# Reading an antibody interface with an OsmC-like protein

The starting design is an antibody Fv modelled against an OsmC-like protein from Bacillales, possibly one domain of it. Its light chain lies along helical parts of the target, while its heavy chain reaches both helices and loops.

Target sequence: MKFSMTEHGFETATQFGTLSISPKDEHGFRPYQLLVSSVAVCSGGVMRKVLQKMRMPAEDIRIEVKEVQRNPDIADRVERIHLHFTIRGAEIEESKMPRVMELTAKNCSMVQSVKDAIDIRETYEVIS

Starting design: VH: QVQLQESGPGLVKPSETLSLTCSVSGGSVSGYSWTWIRQPPGKGLEWVGYITARGRTVYNPSLKSRITISVAPSKNHFSLELTSMTAADTAVYYCAREDWEKLGVLDYWGQGTLVTVSS VL: DIVMTQSPVSLPVTPGEPASISCNSSQSLLLLEHLYDLDWYLQKPGQSPKLMIYLGSPRVFGVPDRFSGSGSGTDFTLKISRVEAEDVGVYYCMQSDNDPETFGPGTRVDIK

In silico complex, binder last:
Amino acid sequence: MKFSMTEHGFETATQFGTLSISPKDEHGFRPYQLLVSSVAVCSGGVMRKVLQKMRMPAEDIRIEVKEVQRNPDIADRVERIHLHFTIRGAEIEESKMPRVMELTAKNCSMVQSVKDAIDIRETYEVIS
Amino acid sequence: QVQLQESGPGLVKPSETLSLTCSVSGGSVSGYSWTWIRQPPGKGLEWVGYITARGRTVYNPSLKSRITISVAPSKNHFSLELTSMTAADTAVYYCAREDWEKLGVLDYWGQGTLVTVSS
Amino acid sequence: DIVMTQSPVSLPVTPGEPASISCNSSQSLLLLEHLYDLDWYLQKPGQSPKLMIYLGSPRVFGVPDRFSGSGSGTDFTLKISRVEAEDVGVYYCMQSDNDPETFGPGTRVDIK
């Protein structure tokens, strides 16, 4: 993967198109947004598979980033990410969801990669 | 600890229906998925199907039209019915529990019951 | 259907020596980045199968550490570092990635 400088940031060609990254929102994704997105969608993908293996397949999973806490005293580093999962599935049993959440965090490579530096909080609700 | 025991006839005539019951002790049938597996004498294992905690069933397509798996929570049992038995259905039949905490592994098995189909 | 194969069909072993059993699937069993829908069962003579290894590599509580599971994608291995007499039986791999769930044909481990 190679990145080329642009007037307002950097870009790389991927098989899915050009990925443009910039500190300016109008010129690309901000670096911290890519960090948060990787954690969010990794967790969502793990949760989907965990639910499937527990015979409680999700019909839909929506992920909201409720909070991203940054520390202005330390270069605005990301220190906390709160992900909220809204899950729909006819087979889902609420009593098993604590185990789903545990397995999701434990088996998400992005969560595990950042857990010593970033507080990852994952909450959920099951809807009909 | 959790124990599973198959019960039912050891001999079935061709074209008749096999009915087997798996009794669960040391735990509840509720909240788990339950699986039937069979093994023809001297041969390998064949998955028959399962029933989920919510009552959804999934059957092996090779047997699908002949299988019914059900749960009787009041008796702490689950059951297998297999219609139109033939000599090819002669096997040891096992019941097993799926451990959802370990992502669906078969952690407890019954001792198995031999079912022979003879004319 | 996912086709499972095993080799060898029969594995005569000398007690104290290592043993290795291979299992192949017709398609990837990847569940998560480090887990696979591949389990190993041991059926001792006259007994029902017992789960030994699940999701590719974790051991069931009480299974000796001389047993190890490894592999990825479509290729999996069960190893016994030093075979003991109690390890005799038929070893089956099983996939639970896709319905119908399927077993390998088995590998018979015997003391020679």

All structures and binding changes here come from computational prediction, and none is measured. Numbering is sequential along each chain. H: and L: mark the antibody's heavy and light chains, and unprefixed residues belong to the target.

CDR-L1 meets Val46, Lys49, Lys53, Asn107 and Ser109. CDR-H3 covers Val50, Met54, Lys96, Arg99 and Leu103, and CDR-H2 faces the loop at Glu91. Both chains contact Arg55. Each round starts from, and is compared with, the best design so far.

## Round 1

Q: In CDR-H3, H:Trp100 rests against Met54, Lys96 and Arg99, and H:Leu103 against Val50, Lys53, Met54 and Leu103. L:Leu32 touches Val46, Lys49 and Asn107. What does H:W100F/H:L103A/L:L32V do?

A: Predicted affinity falls. H:Phe100 keeps only Lys96 and L:Val32 only Val46, while H:Ala103 trades its hydrophobic partners for backbone hydrogen bonds to Lys53 and contact with Arg55. The smaller side chains probably cover too little nonpolar surface.

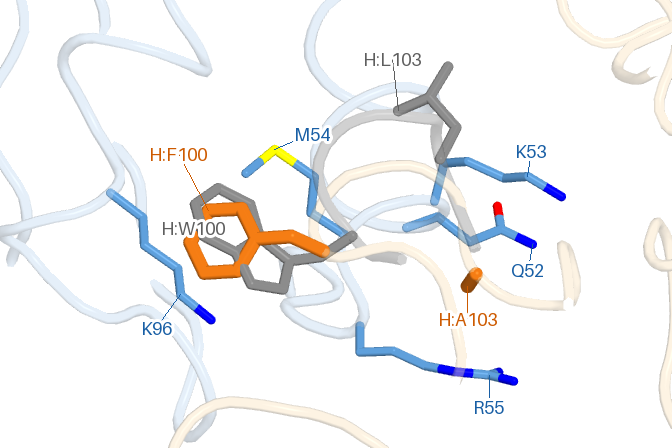
H:L103A and H:W100F near Lys53, Met54, Arg55 and Lys96, with the old binder overlaid on the new pose, old side chains gray, new ones orange and target residues blue. The close-ups each come from a single predicted structure, whose polar contacts are dashed; a bond that most other predictions lack is treated as absent in the text.

## Round 2

Q: L:Leu31 lies against Lys49 and Lys53, and H:Leu103 against the patch around Val50. How does H:L103M/L:L31F fare?

A: It is predicted to bind more tightly, and both substitutions are carried forward. H:Met103 retains Val50, Lys53 and Leu103, and L:Phe31 retains both lysines. Flexible methionine may fit better, or the ring may better cover the lysines' hydrocarbon stems; the contacts cannot say which.

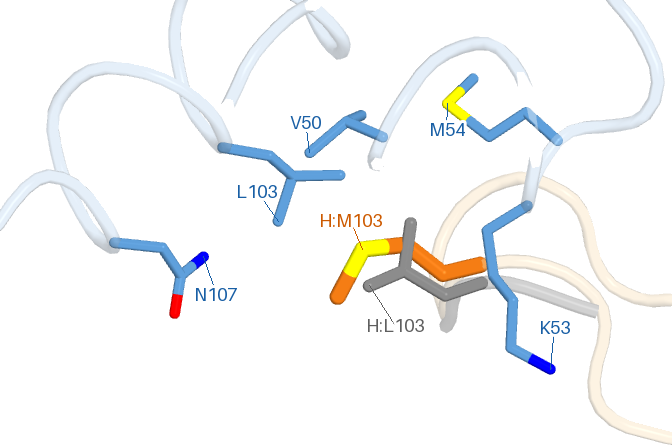
H:L103M with Val50, Lys53, Met54, Leu103 and Asn107.

## Round 3

Q: In CDR-H2, H:Thr52 hydrogen-bonds to Glu91, and H:Arg54 touches Glu91 and bonds to the Ile92 backbone. H:Gly104 grazes Lys53. What follows from H:T52P/H:R54Y/H:G104L?

A: Predicted affinity falls sharply. H:Pro52 and H:Leu104 find no lasting partner, and H:Tyr54 leans on Glu93. Removing hydrogen bonds and a positive charge beside an acidic loop is a plausible cause, as is replacing the glycine.

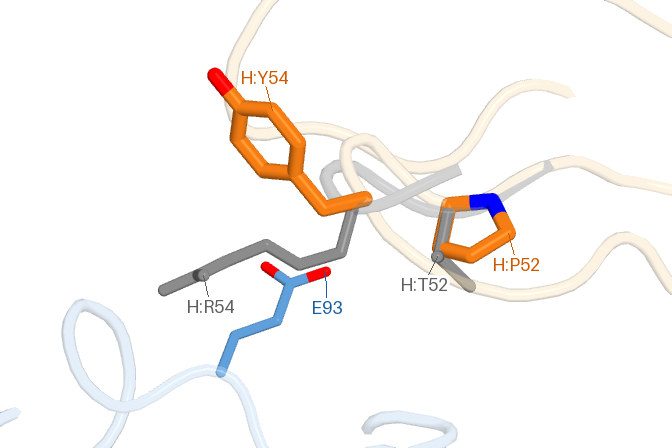
H:R54Y and H:T52P near Glu93, with the old binder overlaid on the new pose.

## Round 4

Q: H:Arg54 meets Glu91 and Ile92, H:Trp100 lies against Met54, Lys96 and Arg99, and L:Leu30 brushes Lys49. What about H:R54K/H:W100D/L:L30Q?

A: This variant comes out ahead in the prediction and becomes the best design so far. H:Lys54 forms a salt bridge with Glu93, and H:Asp100 forms one with Lys96 while still touching Met54. H:Glu98 switches from Arg55 to Lys96, and L:Gln30 makes no stable contact. Better charge pairing is the likely benefit, though no single substitution can be credited.

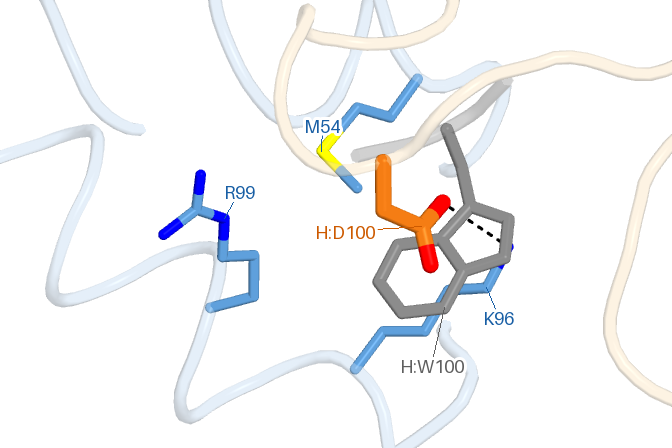
H:W100D with Met54, Lys96 and Arg99.

## Round 5

Q: H:Ser33 skims Arg55, L:Glu101 forms a salt bridge with it, and H:Glu101 forms one with Arg99. What does H:S33V/H:E101D/L:E101F change?

A: Predicted affinity holds about level, and the round 4 design stays. H:Asp101 preserves the Arg99 bridge, while H:Val33 and L:Phe101 rest against Arg55. H:Glu98 returns from Lys96 to Arg55, perhaps standing in for the lost acid, and the Glu93 bridge lapses.

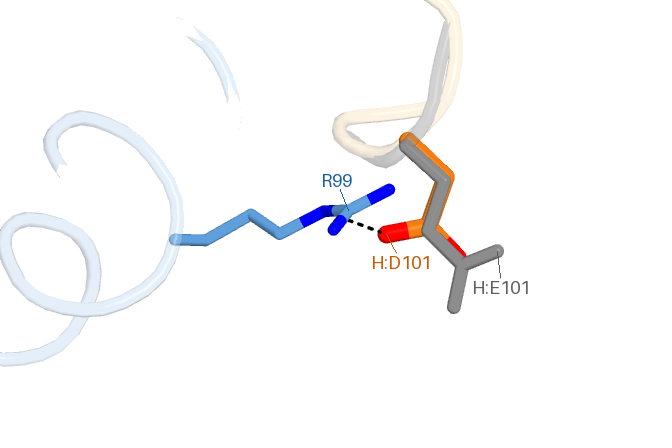
H:E101D with Arg99.

## Round 6

Q: H:Gly31 bonds to Lys96 through its backbone, H:Gly104 grazes Lys53 and Met54, and L:Leu35 grazes Asn107. How does H:G31N/H:G104E/L:L35F compare?

A: It is predicted to bind much more weakly. H:Asn31 and L:Phe35 keep the old contacts, H:Glu104 finds none, and the H:Lys54–Glu93 and H:Glu98–Lys96 bridges open. Those also open in round 5, so they explain little. A loop that needs glycine at H:104 would fit this round and round 3.

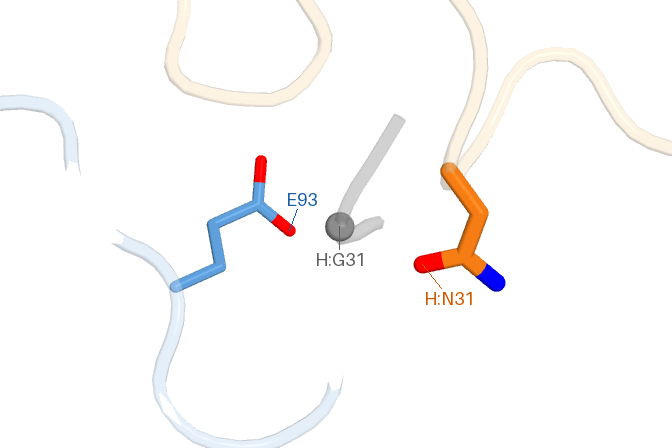
H:G31N with Glu93.

## Round 7

Q: H:Glu101 pairs with Arg99 and L:Glu101 with Arg55. What does H:E101D/L:E101F do with H:Ser33 left in place?

A: The pair is predicted to be tolerated, without gain, and is not kept. H:Asp101 still bridges to Arg99, while L:Phe101 hardly reaches Arg55. That arginine picks up H:Ser33, H:Glu98 and the H:Gly104 backbone, which suggests it can change partners cheaply.

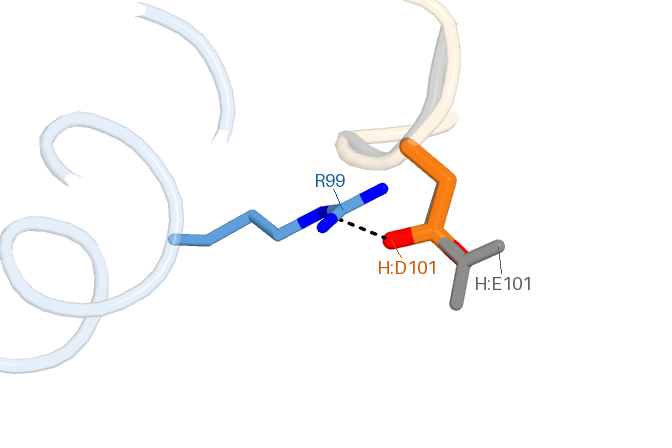
H:E101D beside Arg99.

## Round 8

Q: H:Lys54 touches Glu91 and pairs with Glu93, while L:Leu55 in CDR-L2 brushes Lys53. What is the effect of H:K54T/L:L55Y?

A: It is expected to reduce affinity. H:Thr54 hydrogen-bonds to Glu91, but H:Thr52 loses its own bond there, and L:Tyr55 settles against Lys53. A short, neutral side chain probably suits the acidic loop less well than a long, positive one.

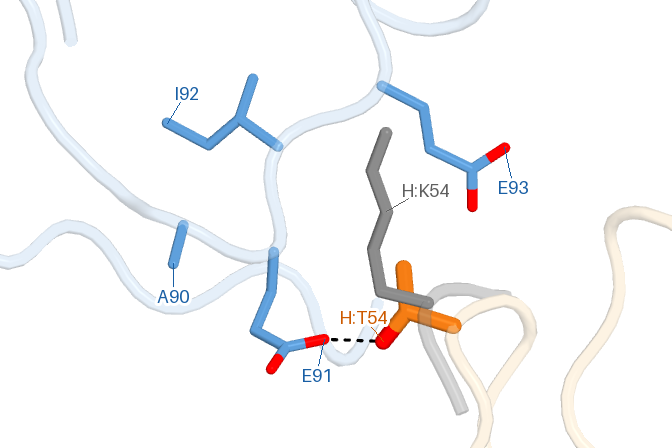
H:K54T with Ala90, Glu91, Ile92 and Glu93.

## Round 9

Q: H:Asp100 pairs with Lys96, L:Leu32 touches Val46, Lys49 and Asn107, and L:His34 hydrogen-bonds to Asn107. How does H:D100F/L:L32F/L:H34F fare?

A: It comes out far behind in the prediction. H:Phe100 touches Met54 and Lys96 without a salt bridge, L:Phe32 keeps leucine's partners, and L:Phe34 loses contact. The added rings apparently cannot replace the polar interactions.

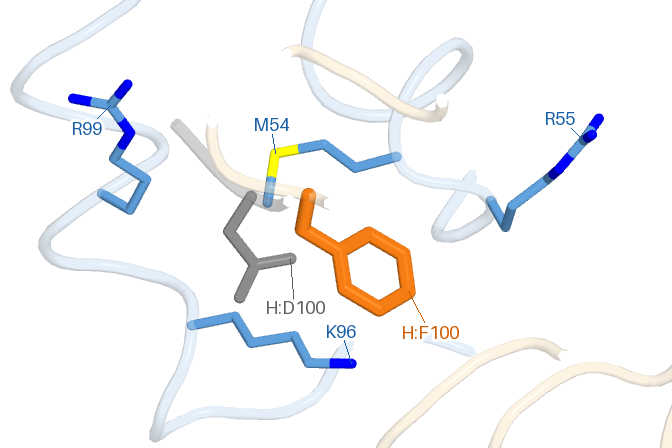
H:D100F with Met54, Arg55, Lys96 and Arg99.

## Round 10

Q: H:Asp100 and H:Glu101 form salt bridges with Lys96 and Arg99, respectively. What happens with H:D100G/H:E101Q?

A: Predicted affinity falls. H:Gly100 only grazes Met54, while H:Gln101 still touches Arg99 and bonds to it through the backbone. Both bridges are gone, so this basic helix probably prefers negative charge opposite it.

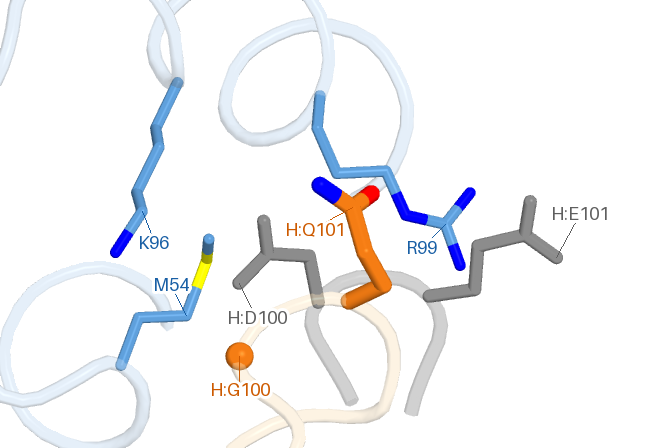
H:D100G and H:E101Q with Met54, Lys96 and Arg99.

## Round 11

Q: H:Tyr32 lies against Lys96, and L:Phe31 against Lys49 and Lys53. What does H:Y32L/L:F31H do?

A: The pair is predicted to be very damaging. H:Leu32 has no lasting contact, and L:His31 keeps only Lys49. Both positions lose a broad surface against a lysine stem, and either loss could be responsible.

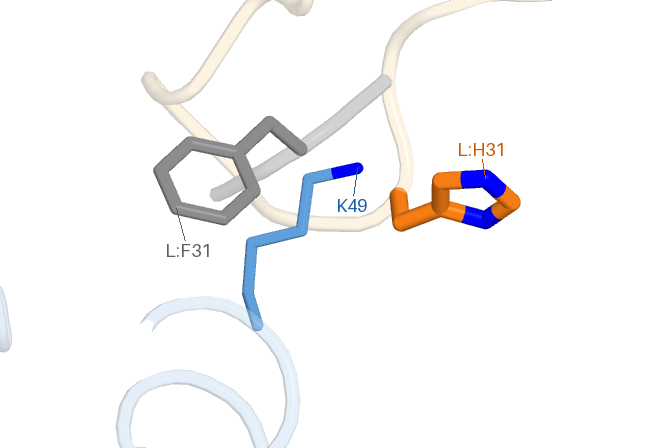
L:F31H near Lys49, with the old binder overlaid on the new pose.

## Round 12

Q: H:Ser33 skims Arg55, and L:Glu101 pairs with it. How does H:S33G/L:E101D compare?

A: Predicted affinity is essentially unchanged, so neither substitution is adopted. L:Asp101 maintains the salt bridge, and H:Gly33 brushes Lys96. The shorter acid seems sufficient, and the serine seems to contribute little.

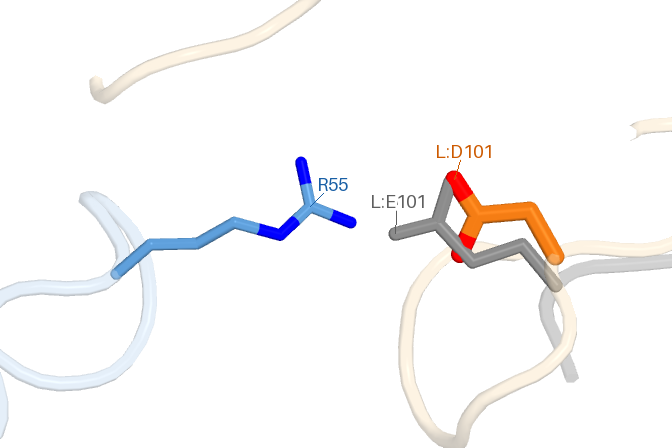
L:E101D with Arg55.

## Round 13

Q: H:Tyr50 rests against Arg55, H:Ser33 skims it, and L:Leu32 touches Val46, Lys49 and Asn107. What follows from H:S33D/H:Y50R/L:L32T?

A: The variant is expected to reduce affinity greatly. H:Asp33 touches Arg55, but H:Arg50 puts a like charge beside it, and L:Thr32 only grazes Asn107. Repulsion and lost hydrophobic contact may both contribute.

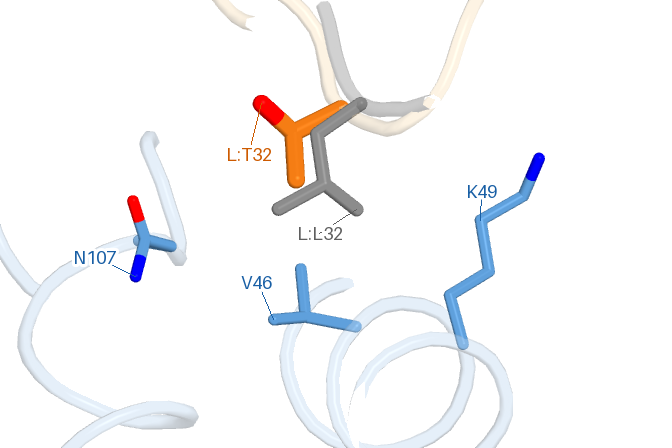
L:L32T with Val46, Lys49 and Asn107.

## Round 14

Q: H:Tyr50 lies against Arg55, L:Leu32 against Val46, Lys49 and Asn107, and L:Ser96 hydrogen-bonds to Lys53. What about H:Y50E/L:L32K/L:S96D?

A: It is predicted to bind far more weakly. H:Glu50 and L:Asp96 do form salt bridges, with Arg55 and Lys53. However, L:Lys32 gives up leucine's contacts for a hydrogen bond to Ser109, and L:His34 loses Asn107. The new charge pairs apparently cannot offset the disturbed CDR-L1 or the missing tyrosine.

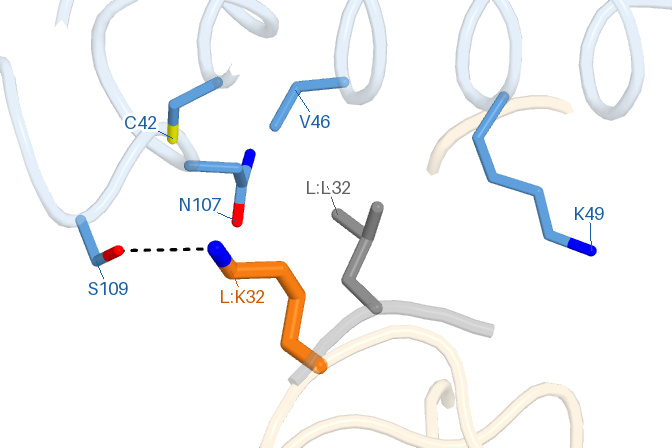
L:L32K with Cys42, Val46, Lys49, Asn107 and Ser109.

## Round 15

Q: Lys53 forms a salt bridge with L:Asp37 and a hydrogen bond with L:Ser96, while Arg55 lies against H:Tyr50. What does H:Y50I/L:D37Y/L:S96K do?

A: Predicted affinity drops steeply. The antibody shifts position, and H:Thr52 and H:Lys54 lose Glu91. H:Ile50 still touches Arg55, L:Tyr37 brushes Lys49, and L:Lys96 lies against Lys53. Removing that lysine's acidic partner while adding a positive neighbor is a likely cause.

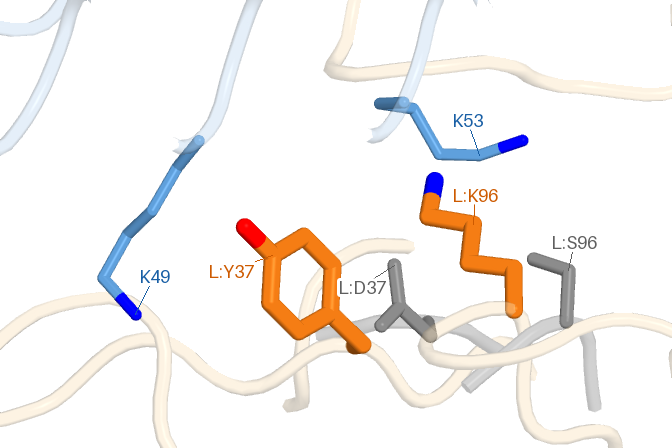
L:S96K and L:D37Y with Lys49 and Lys53.

## Round 16

Q: H:Lys54 pairs with Glu93 and H:Glu101 with Arg99. How does H:K54R/H:E101D fare?

A: It comes out about even in the prediction and is not kept. Both bridges survive, and H:Arg54 also bonds to the Ile92 backbone. Charge seems to matter more here than the exact side chain, which hints that H:R54K is not the main source of round 4's gain.

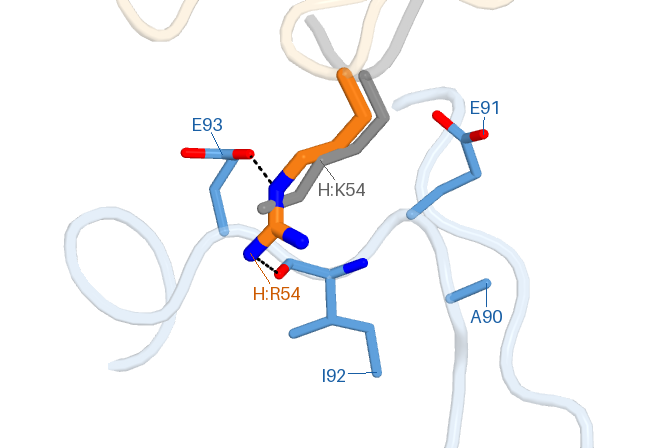
H:K54R with Ala90, Glu91, Ile92 and Glu93.

## Round 17

Q: H:Tyr50 rests against Arg55, and L:Phe31 against Lys49 and Lys53. What is the effect of H:Y50S/L:F31I?

A: The pair comes out behind in the prediction. H:Ser50 and L:Ile31 only skim those partners. The smaller side chains probably cover the long basic residues less well than rings do.

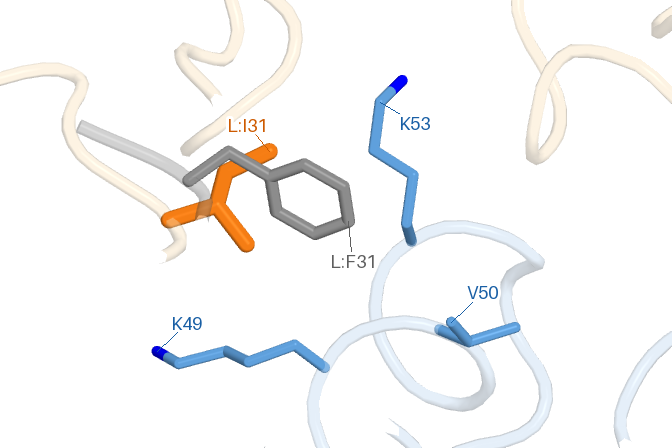
L:F31I with Lys49, Val50 and Lys53.

## The resulting design

The best design overall comes from round 4 and carries H:R54K/H:W100D/H:L103M/L:L30Q/L:L31F. It is predicted to bind much more tightly than the start, with moderate confidence in the modelled interface.

Final design: VH: QVQLQESGPGLVKPSETLSLTCSVSGGSVSGYSWTWIRQPPGKGLEWVGYITAKGRTVYNPSLKSRITISVAPSKNHFSLELTSMTAADTAVYYCAREDDEKMGVLDYWGQGTLVTVSS VL: DIVMTQSPVSLPVTPGEPASISCNSSQSLQFLEHLYDLDWYLQKPGQSPKLMIYLGSPRVFGVPDRFSGSGSGTDFTLKISRVEAEDVGVYYCMQSDNDPETFGPGTRVDIK

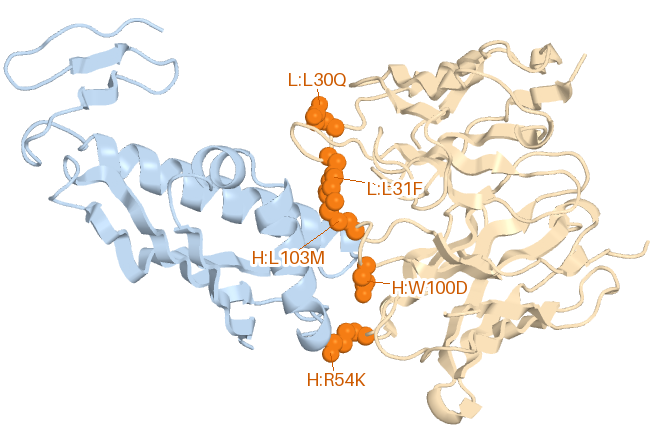
The whole final complex, with the target pale blue, the binder pale orange and side chains that differ from the start as orange spheres.

## What this target wants

Because substitutions come in groups, each positional preference is an inference. The predictions favor matched charges: aspartate at H:100 for Lys96, either acid at H:101 for Arg99, L:Asp37 for Lys53, and lysine or arginine at H:54 for the Glu91–Glu93 loop. They also favor hydrogen bonds from H:Thr52 to Glu91, L:His34 to Asn107 and L:Ser96 to Lys53.

Alongside these, they favor nonpolar cover, with methionine at H:103 against Val50 and Leu103, and leucine at L:32 against Val46. Aromatic rings appear to suit L:31, H:32 and H:50, where they lie against lysine or arginine. L:101 accepts aspartate or phenylalanine, and H:33 accepts glycine or valine.

The predictions argue against placing positive charge beside Lys53 or Arg55, replacing H:Gly104, shrinking the hydrophobic contacts, or giving up packing to gain a salt bridge.